Target, an acyl carrier protein phosphodiesterase from Granulosicoccus: MNFLAHTLLGFENADLIAGQVCGDFVRGSQLQHFPAGVEAGIRLHRHLDVFTDSHPALQAARGQMNDVPYRFSGIVIDVLFDHFLARQWSRFSQLSLSGHASSVHAALALHEPLLPPRLLRFMTVLESERILERNVDLSAIKQTLARLSRRSERFAPLAIDVEHLSRLVDHLQGPFESFHPDLQVAARRYLEVSFDSHILVNANLQE

Starting antibody Fv, numbered sequentially along each chain: VH: QVQLQESGPGLVKPSETLSLTCSISGVSIDGRLLSWIRQSPGKGLEWIGYIFLVRITSYNPSLKSRLTISVDTSKNQFSLKITSVTAADTAVYYCASNNGESAAVLGYWGQGTPVTVSS VL: EIVLTQSPATLSVSPGGRASLSCRASQSINNYLSWYQQKPGQAPRLVIYGASKRATDISPRFSGSRSGTDFNLTISRMQSGDFAVYFCQQQFNEPWTFGQGTKLEIK

Predicted structure:
Amino acid sequence: MNFLAHTLLGFENADLIAGQVCGDFVRGSQLQHFPAGVEAGIRLHRHLDVFTDSHPALQAARGQMNDVPYRFSGIVIDVLFDHFLARQWSRFSQLSLSGHASSVHAALALHEPLLPPRLLRFMTVLESERILERNVDLSAIKQTLARLSRRSERFAPLAIDVEHLSRLVDHLQGPFESFHPDLQVAARRYLEVSFDSHILVNANLQE
Amino acid sequence: QVQLQESGPGLVKPSETLSLTCSISGVSIDGRLLSWIRQSPGKGLEWIGYIFLVRITSYNPSLKSRLTISVDTSKNQFSLKITSVTAADTAVYYCASNNGESAAVLGYWGQGTPVTVSS
Amino acid sequence: EIVLTQSPATLSVSPGGRASLSCRASQSINNYLSWYQQKPGQAPRLVIYGASKRATDISPRFSGSRSGTDFNLTISRMQSGDFAVYFCQQQFNEPWTFGQGTKLEIK
Repeated sequence: MNFLAHTLLGFENADLIAGQVCGDFVRGSQLQHFPAGVEAGIRLHRHLDVFTDSHPALQAARGQMNDVPYRFSGIVIDVLFDHFLARQWSRFSQLSLSGHASSVHAALALHEPLLPPRLLRFMTVLESERILERNVDLSAIKQTLARLSRRSERFAPLAIDVEHLSRLVDHLQGPFESFHPDLQVAARRYLEVSFDSHILVNANLQE
Repeated sequence: QVQLQESGPGLVKPSETLSLTCSISGVSIDGRLLSWIRQSPGKGLEWIGYIFLVRITSYNPSLKSRLTISVDTSKNQFSLKITSVTAADTAVYYCASNNGESAAVLGYWGQGTPVTVSS
Repeated sequence: EIVLTQSPATLSVSPGGRASLSCRASQSINNYLSWYQQKPGQAPRLVIYGASKRATDISPRFSGSRSGTDFNLTISRMQSGDFAVYFCQQQFNEPWTFGQGTKLEIK
């Protein structure tokens, strides 16, 4: 999963949103120095990555991406699923996409003293490069994949041209529609089972 | 100069709705964390809740079922409603906002408005 | 809910003296601790945030410190305007909570 999906599943709660972002920047099991809602967001982030990696619809979709080597299929799916979310954003949130992006930046700012240095640097990029909002634009998706492809020679298959990327969009729409409702349910269930209701009373878990 | 000012009725009957408005001058309300706090001899200072970016709300669980905080950015105002009030809701009510020192720390406060719940 | 316990309830200090006020949190709150000054009939005024950072326009006579879950506000060279009630507040976990206050009065 990528940042737009994770932050959507902060359920309009500042602590959960901050934790969902922190999940890519924080390592280890010792999370007690975080506020309870932020810790819950970090653990949710990790749970949802595991859920995503094992989901049957995505495993099947990865096997049918003949244009993309299997080892990179997960990366392409993660990036394109944020594109599907952004393109159809009003289906998933009452906030505008730009309003959601502002709320993510604000949630991180509330917890700035506890954020890892890498995340503090990322906060500036998140806003200035409109990391969440640019997902609506397929050319920005292509540029993201192109940047990843230049990390080393073995990542070259991520340099996918626009015509192939458009075919992947058509191929992956069905898998997204099968997967995303299950992801929503998994996120809510994990929070309800794993944490006291008093910790999450202000999260929008009603759907 | 930043100023916050509470307004609303000072007397509310039991079971009715307490309704207050905070007017902000000197800065835009947009993008700010906006909070209500009350103070009573029995409970001291008690955080009621905040609203951030119009829709991100957080309410004290003790009040959540009766509580609404809302924003009107066109009037540079935000409001508090508490339904089904009792004598326990008698307090001085403050509005507050973050200042430039932090995104969350309440650096701007109104003068406070006393509200009595009595028949 | 995080309980903030302030001590003493009342502290008497002569003008020009030094005051030390204590706030103890019921659990770790990192540096998410603020101090407020309140005079009769007035709103609370922010003095310290982040456990030790002075708010804008607050005299360097005010200082805050933390040791674990114990927080202190120190006021040196007490002036007439410093005699007030002081509250600590945490914003680590919701609900945000306040201490019960310490009244700092003239000896």

The site centers on the target's helical surface from Ser102 to Leu114. Around it lie target residues Glu12 to Asp15, His33 to Ala36, Gln94, Leu95, Val201 and Asn202. Every structure and binding outcome here is a computed prediction, and nothing has been measured. Each mutant is compared with the parent sequence, meaning the best design so far.

## Mutant 1

Does light-chain Tyr32Phe bind less well than the parent sequence?

Result: Yes, it is predicted to bind less well. In CDR-L1, Tyr32 hydrogen-bonds to target His111 and rests against target Leu114. Phenylalanine keeps that packing and reaches target Pro113, but lacks the hydroxyl. The lost hydrogen bond probably outweighs the added contact.

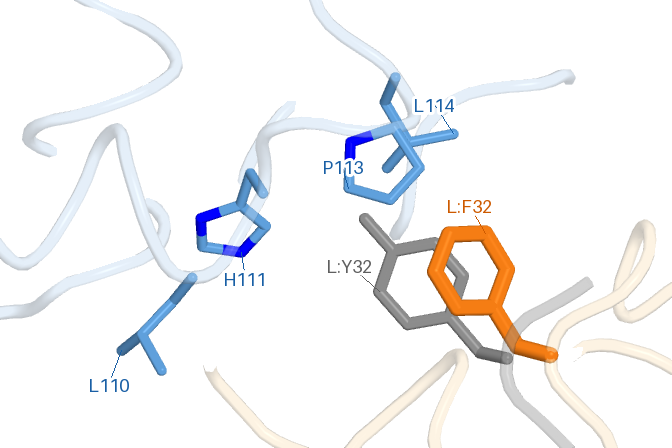
Light-chain Tyr32Phe near target His111, Pro113 and Leu114, with the old side chain gray, the new one orange and the target blue. Only one of the repeated predictions is pictured each time, with dashes for its possible hydrogen bonds; the discussion ignores those that don't recur across predictions.

## Mutant 2

Would heavy-chain Leu33Pro + Ile56Met help or hurt?

Result: Hurt, according to the prediction. Leu33 in CDR-H1 lies against target Leu110, which proline only grazes. In CDR-H2, methionine keeps Ile56's contact with target Ser103 and adds target Glu12 and Asn13. Lost hydrophobic packing is a plausible cause, though the replacements are not separated.

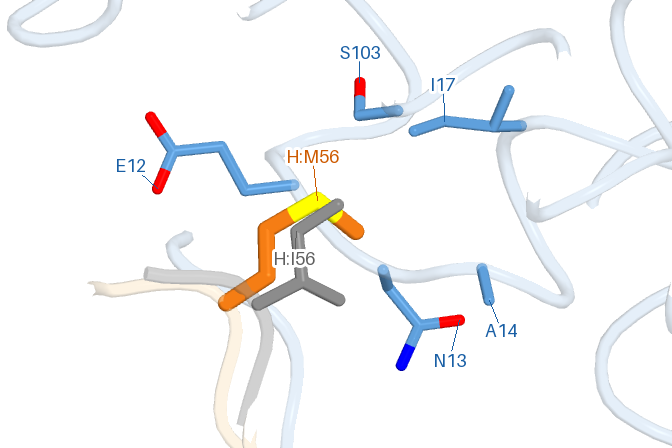
Heavy-chain Ile56Met near target Glu12, Asn13 and Ser103.

## Mutant 3

Does heavy-chain Ile56Trp + light-chain Phe92Tyr do anything to binding?

Result: Yes, it greatly weakens predicted binding. In the parent, Ile56 meets target Ser103, while Phe92 in CDR-L3 covers target His33, Phe34 and Pro35. The mutant has no reliable modelled pose. Either larger side chain might crowd its neighbors.

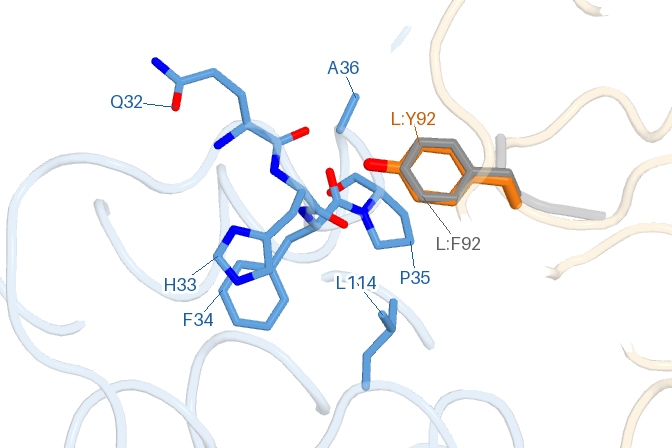
Light-chain Phe92Tyr, overlaid on the parent's pose, near target His33, Phe34 and Pro35.

## Mutant 4

True or false: light-chain Asn93Gln changes binding very little.

Result: False; predicted binding deteriorates sharply. Asn93 in CDR-L3 hydrogen-bonds to the backbone of target Ala36. Glutamine offers the same amide one carbon farther out, yet no convincing complex emerges, suggesting that reach matters here.

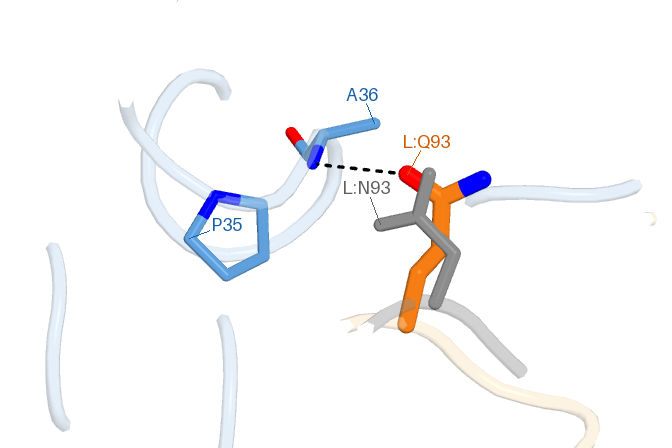
Light-chain Asn93Gln near target Pro35 and Ala36.

## Mutant 5

What happens with heavy-chain Phe52Glu + light-chain Phe92Trp?

Result: Binding probably deteriorates greatly. Phe52 in CDR-H2 sits on target Ala106 and Leu110, and Phe92 on the target's His33 loop. The mutant's placement is uncertain. Burying a carboxylate against a nonpolar helix face should be costly, although tryptophan may contribute too.

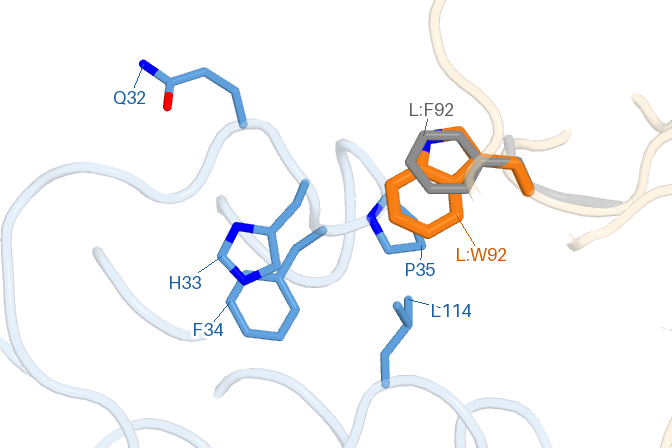
Light-chain Phe92Trp, overlaid on the parent's pose, near target His33, Phe34 and Pro35.

## Mutant 6

What is the expected outcome of heavy-chain Phe52Lys + light-chain Asn30Leu?

Result: Probably much diminished binding. The replacements affect Phe52, on target Ala106 and Leu110, and Asn30 in CDR-L1, on target Leu114. No dependable pose remains. Position 52 may tolerate neither charge, but both charged residues come with a second replacement.

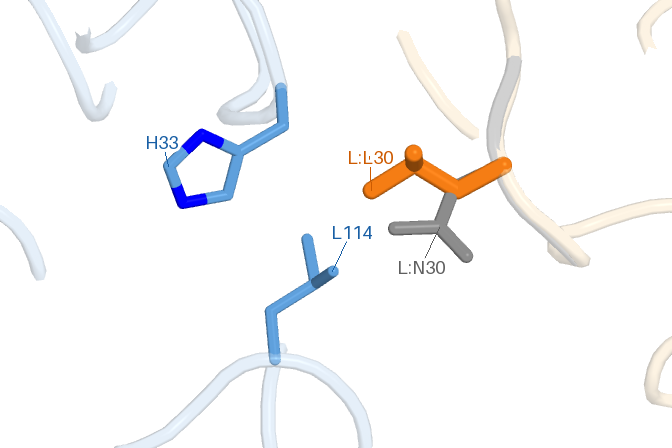
Light-chain Asn30Leu, overlaid on the parent's pose, near target His33 and Leu114.

## Mutant 7

Does light-chain Asn93Phe bind less well than the parent sequence?

Result: Yes, far less well in the prediction. A phenyl ring cannot make asparagine's hydrogen bond to the backbone of target Ala36, and the complex cannot be placed with confidence. Together with Asn93Gln, this suggests a need for a short polar side chain.

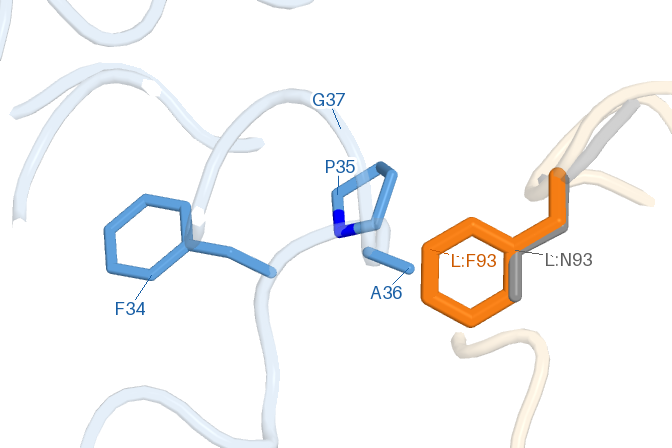
Light-chain Asn93Phe, overlaid on the parent's pose, near target Pro35, Ala36 and Gly37.

## Mutant 8

Would heavy-chain Tyr59Phe + light-chain Phe92Trp help or hurt?

Result: The prediction is that it hurts. Position 59 in CDR-H2 keeps its backbone hydrogen bond to target Asn202, and tryptophan still covers target His33 to Pro35. Elsewhere, heavy-chain Leu53 trades target Ser103 for Ala106, and heavy-chain Arg55 loses packing with target Gln94. These shifts do not clearly explain the decline. Since Trp92 permits a pose here, Glu52 becomes the likelier culprit in mutant 5.

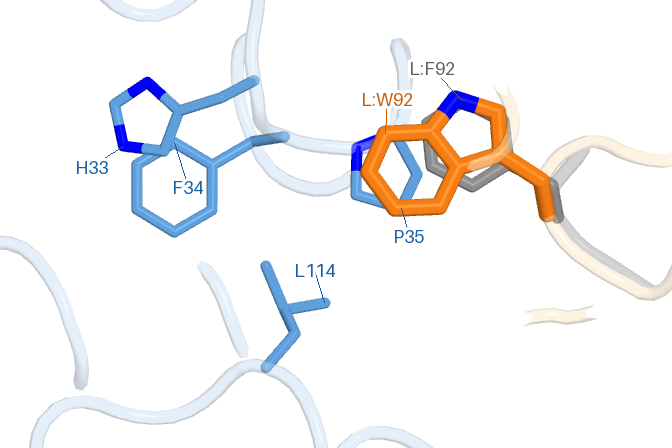
Light-chain Phe92Trp near target His33, Phe34 and Pro35.

## Mutant 9

Does heavy-chain Tyr59Phe + Ala104Leu do anything to binding?

Result: Yes, it is expected to weaken it severely. The parent's Tyr59 bonds to target Asn202 through its backbone, and Ala104 in CDR-H3 fits against target Leu110. No trustworthy pose is found. Phe59 allows one in mutant 8, so leucine may be too bulky at 104.

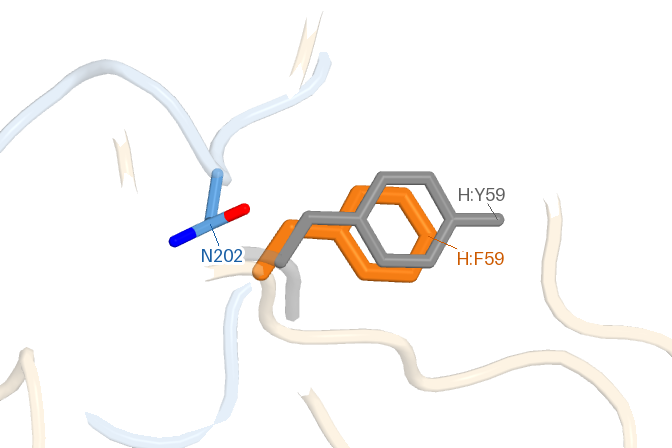
Heavy-chain Tyr59Phe near target Asn202.

## Mutant 10

True or false: light-chain Asn30Lys changes binding very little.

Result: False; predicted binding improves. Asparagine's contact with target Leu114 gives way to a light touch of lysine on target His33. Light-chain Tyr32 gains packing against target His111, while light-chain Phe92 loses target His33. The benefit may come indirectly, through a better-seated Tyr32. This mutant becomes the parent sequence.

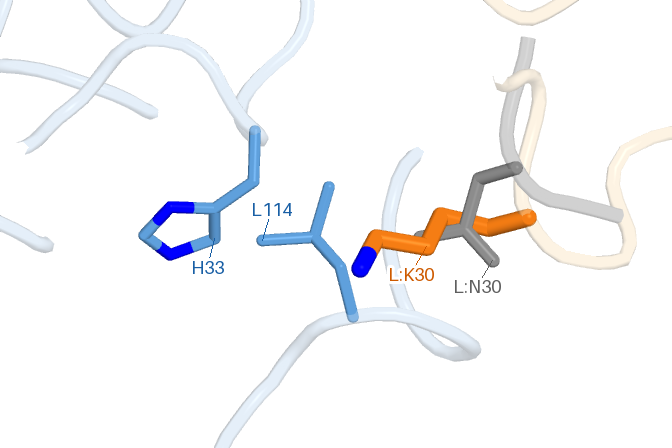
Light-chain Asn30Lys near target His33 and Leu114.

## Mutant 11

What happens with heavy-chain Gly31Asn + Asn99Leu?

Result: Binding probably deteriorates a great deal. Neither position 31 in CDR-H1 nor 99 in CDR-H3 touches the target consistently, before or after. Yet the pose moves, and heavy-chain Ala103 loses target Ala109. An altered loop shape could be responsible.

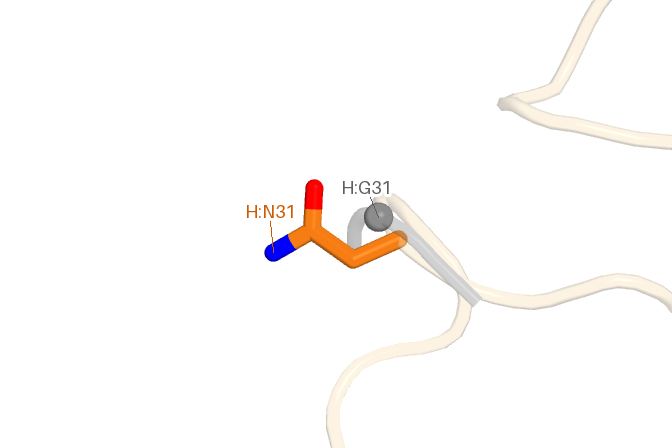
Heavy-chain Gly31Asn, with no target residue close enough to draw.

## Mutant 12

What is the expected outcome of light-chain Glu94Thr?

Result: Probably far weaker binding. Glu94 in CDR-L3 lies near target Asp15, so removing its charge might seem to relieve repulsion, but the mutant has no credible pose. That contact does not explain the loss. Glutamate hydrogen-bonds to target Asn202 in the starting design, and may also support its own loop.

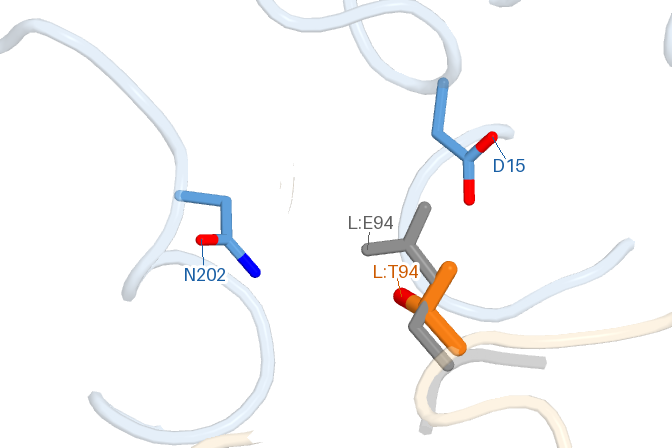
Light-chain Glu94Thr, overlaid on the parent's pose, near target Asp15 and Asn202.

## Mutant 13

Does heavy-chain Phe52Leu bind less well than the parent sequence?

Result: No, it is predicted to bind better. Leucine keeps target Ala106 but gives up target Leu110 in this model. Heavy-chain Ile56 also loses target Glu12, and light-chain Tyr32 loses target Pro113, so the contacts do not account for the gain. Perhaps a smaller side chain that stays nonpolar, unlike glutamate or lysine, fits the helix more comfortably. Leu52 joins the parent sequence.

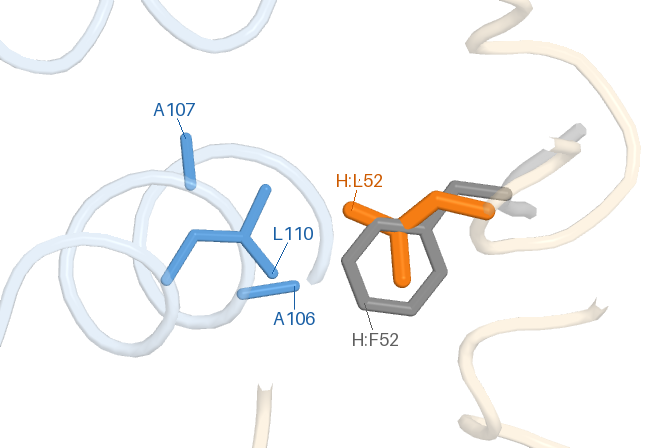
Heavy-chain Phe52Leu near target Ala106, Ala107 and Leu110.

## Mutant 14

Would heavy-chain Gly31Asn + Leu53Gly help or hurt?

Result: Help, according to the prediction. Glycine in CDR-H2 gives up Leu53's packing on target Ser102 and Ser103, while Asn31 now brushes target Ser102 and Ala106. Heavy-chain Ile56 gains target Glu12 and Ala14. Removing leucine may make room for asparagine, which has no steady contact in mutant 11. Both replacements are carried forward.

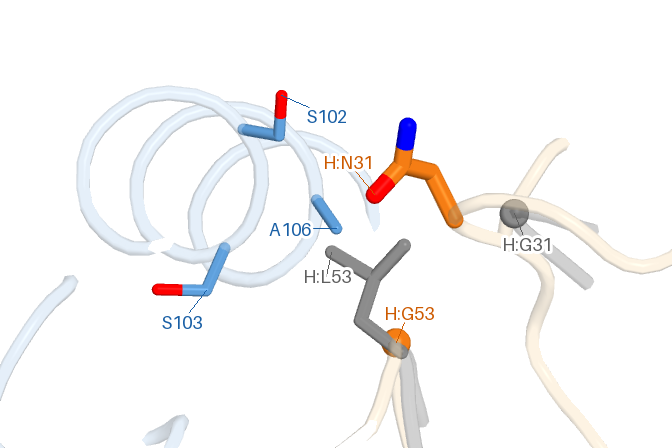
Heavy-chain Gly31Asn + Leu53Gly near target Ser102, Ser103 and Ala106.

## Mutant 15

Does heavy-chain Asn31Ser + Leu33Pro do anything to binding?

Result: Yes, it weakens predicted binding. Serine loses asparagine's light contacts with target Ser102 and Ala106, and proline again only skims target Leu110. Heavy-chain Ala104 loses Leu110 too, though light-chain Tyr32 regains target Pro113. Poorer coverage of the helix is a likely cause, and either replacement could contribute.

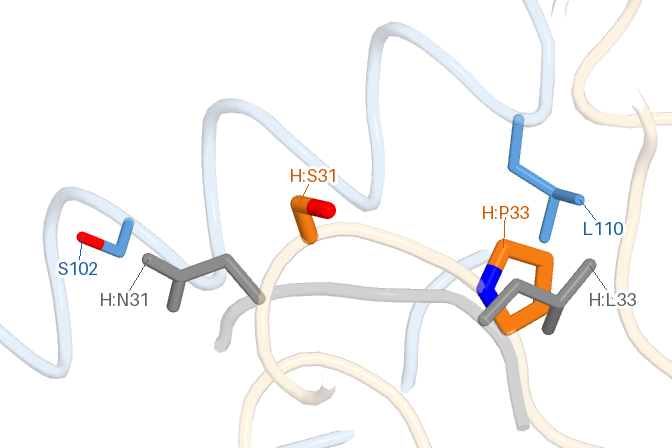
Heavy-chain Asn31Ser + Leu33Pro near target Ser102 and Leu110.

## Mutant 16

True or false: heavy-chain Asn31Gly changes binding very little.

Result: False; modelled binding deteriorates. Asparagine's slight contacts give way to a backbone-to-backbone hydrogen bond with target Ser103, and the pose shifts. Heavy-chain Asp30 gains hydrogen bonds to target Ser96, but heavy-chain Arg55 loses its salt bridge to target Glu12 and its hold on target Gln94. This single reversal shows that Asn31 matters alongside Gly53, perhaps by steadying the pose.

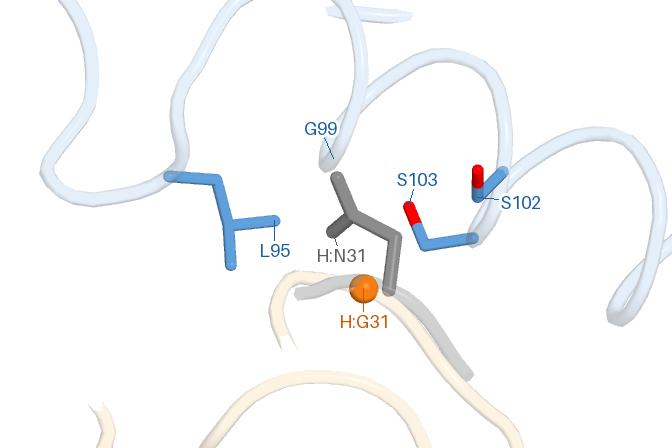
Heavy-chain Asn31Gly, with the parent overlaid on the new pose, near target Ser102 and Ser103.

## Mutant 17

What happens with heavy-chain Leu33Val + light-chain Phe92Arg?

Result: Binding probably deteriorates sharply. Valine, shorter than leucine, hardly reaches target Leu110. Arginine keeps target Pro35 and hydrogen-bonds to the backbone of target His33, but loses target Phe34. Heavy-chain Tyr50 picks up target Leu110 as heavy-chain Ala104 loses it, and packing on target Asn202 and His33 also declines. The new hydrogen bond apparently cannot offset thinner packing, though the blame cannot be divided.

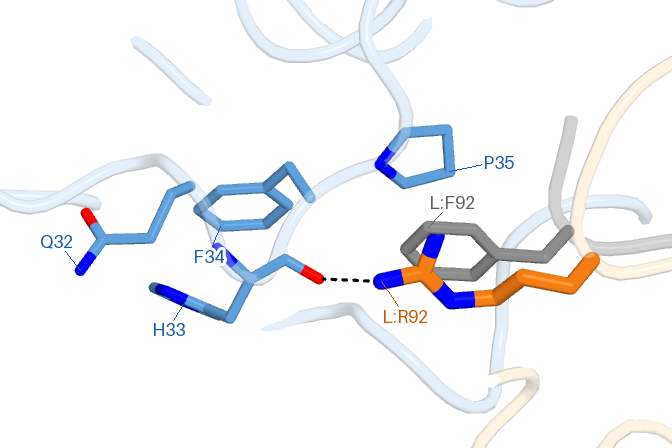
Light-chain Phe92Arg near target His33, Phe34 and Pro35.

## The final design

The best design is mutant 14, combining light-chain Asn30Lys with heavy-chain Gly31Asn + Phe52Leu + Leu53Gly. It is predicted to bind far better than the start, with a confidently modelled interface.

Final sequence: VH: QVQLQESGPGLVKPSETLSLTCSISGVSIDNRLLSWIRQSPGKGLEWIGYILGVRITSYNPSLKSRLTISVDTSKNQFSLKITSVTAADTAVYYCASNNGESAAVLGYWGQGTPVTVSS VL: EIVLTQSPATLSVSPGGRASLSCRASQSIKNYLSWYQQKPGQAPRLVIYGASKRATDISPRFSGSRSGTDFNLTISRMQSGDFAVYFCQQQFNEPWTFGQGTKLEIK

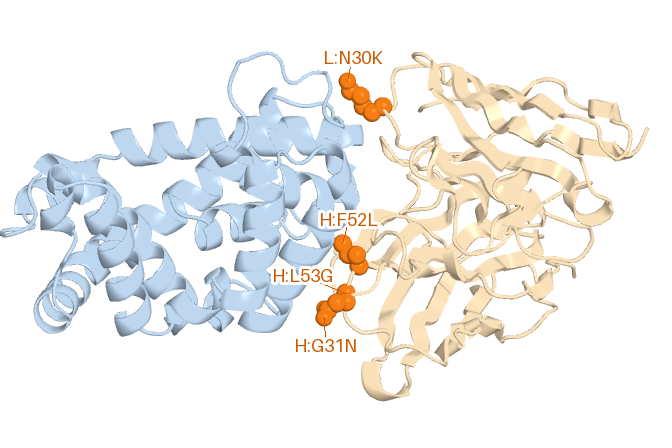
The final complex, with the target pale blue, the antibody pale orange and side chains that differ from the start as orange spheres.

## What does this target want?

The predictions favor closely fitting nonpolar side chains on the target's helix. Heavy-chain Leu33 and Ala104 meet target Leu110, and heavy-chain Ala103 meets target Ala109. In the final model, heavy-chain Leu52 spans target Ala106, Ala107 and Leu110. Beside this patch, heavy-chain Asn31 works with Gly53, and heavy-chain Ile56 rests on target Glu12, Ala14 and Ser103.

Around that core, they favor well-placed polar groups: light-chain Tyr32 for target His111, light-chain Asn93 for the backbone of target Ala36, heavy-chain Arg55 for target Glu12 and Gln94, and heavy-chain Ser58 and the Tyr59 backbone for target Asn202. On the target's His33 to Pro35 loop, light-chain Lys30 and Phe92 are preferred.

The clearest things to avoid, according to the predictions, are removing the light-chain Tyr32 hydroxyl, enlarging light-chain Asn93, swapping light-chain Glu94 for threonine despite the nearby acid, and pairing glycines at heavy-chain 31 and 53. Paired replacements also argue, less firmly, against charge at heavy-chain 52, proline or valine at heavy-chain 33, and bulk at heavy-chain 104.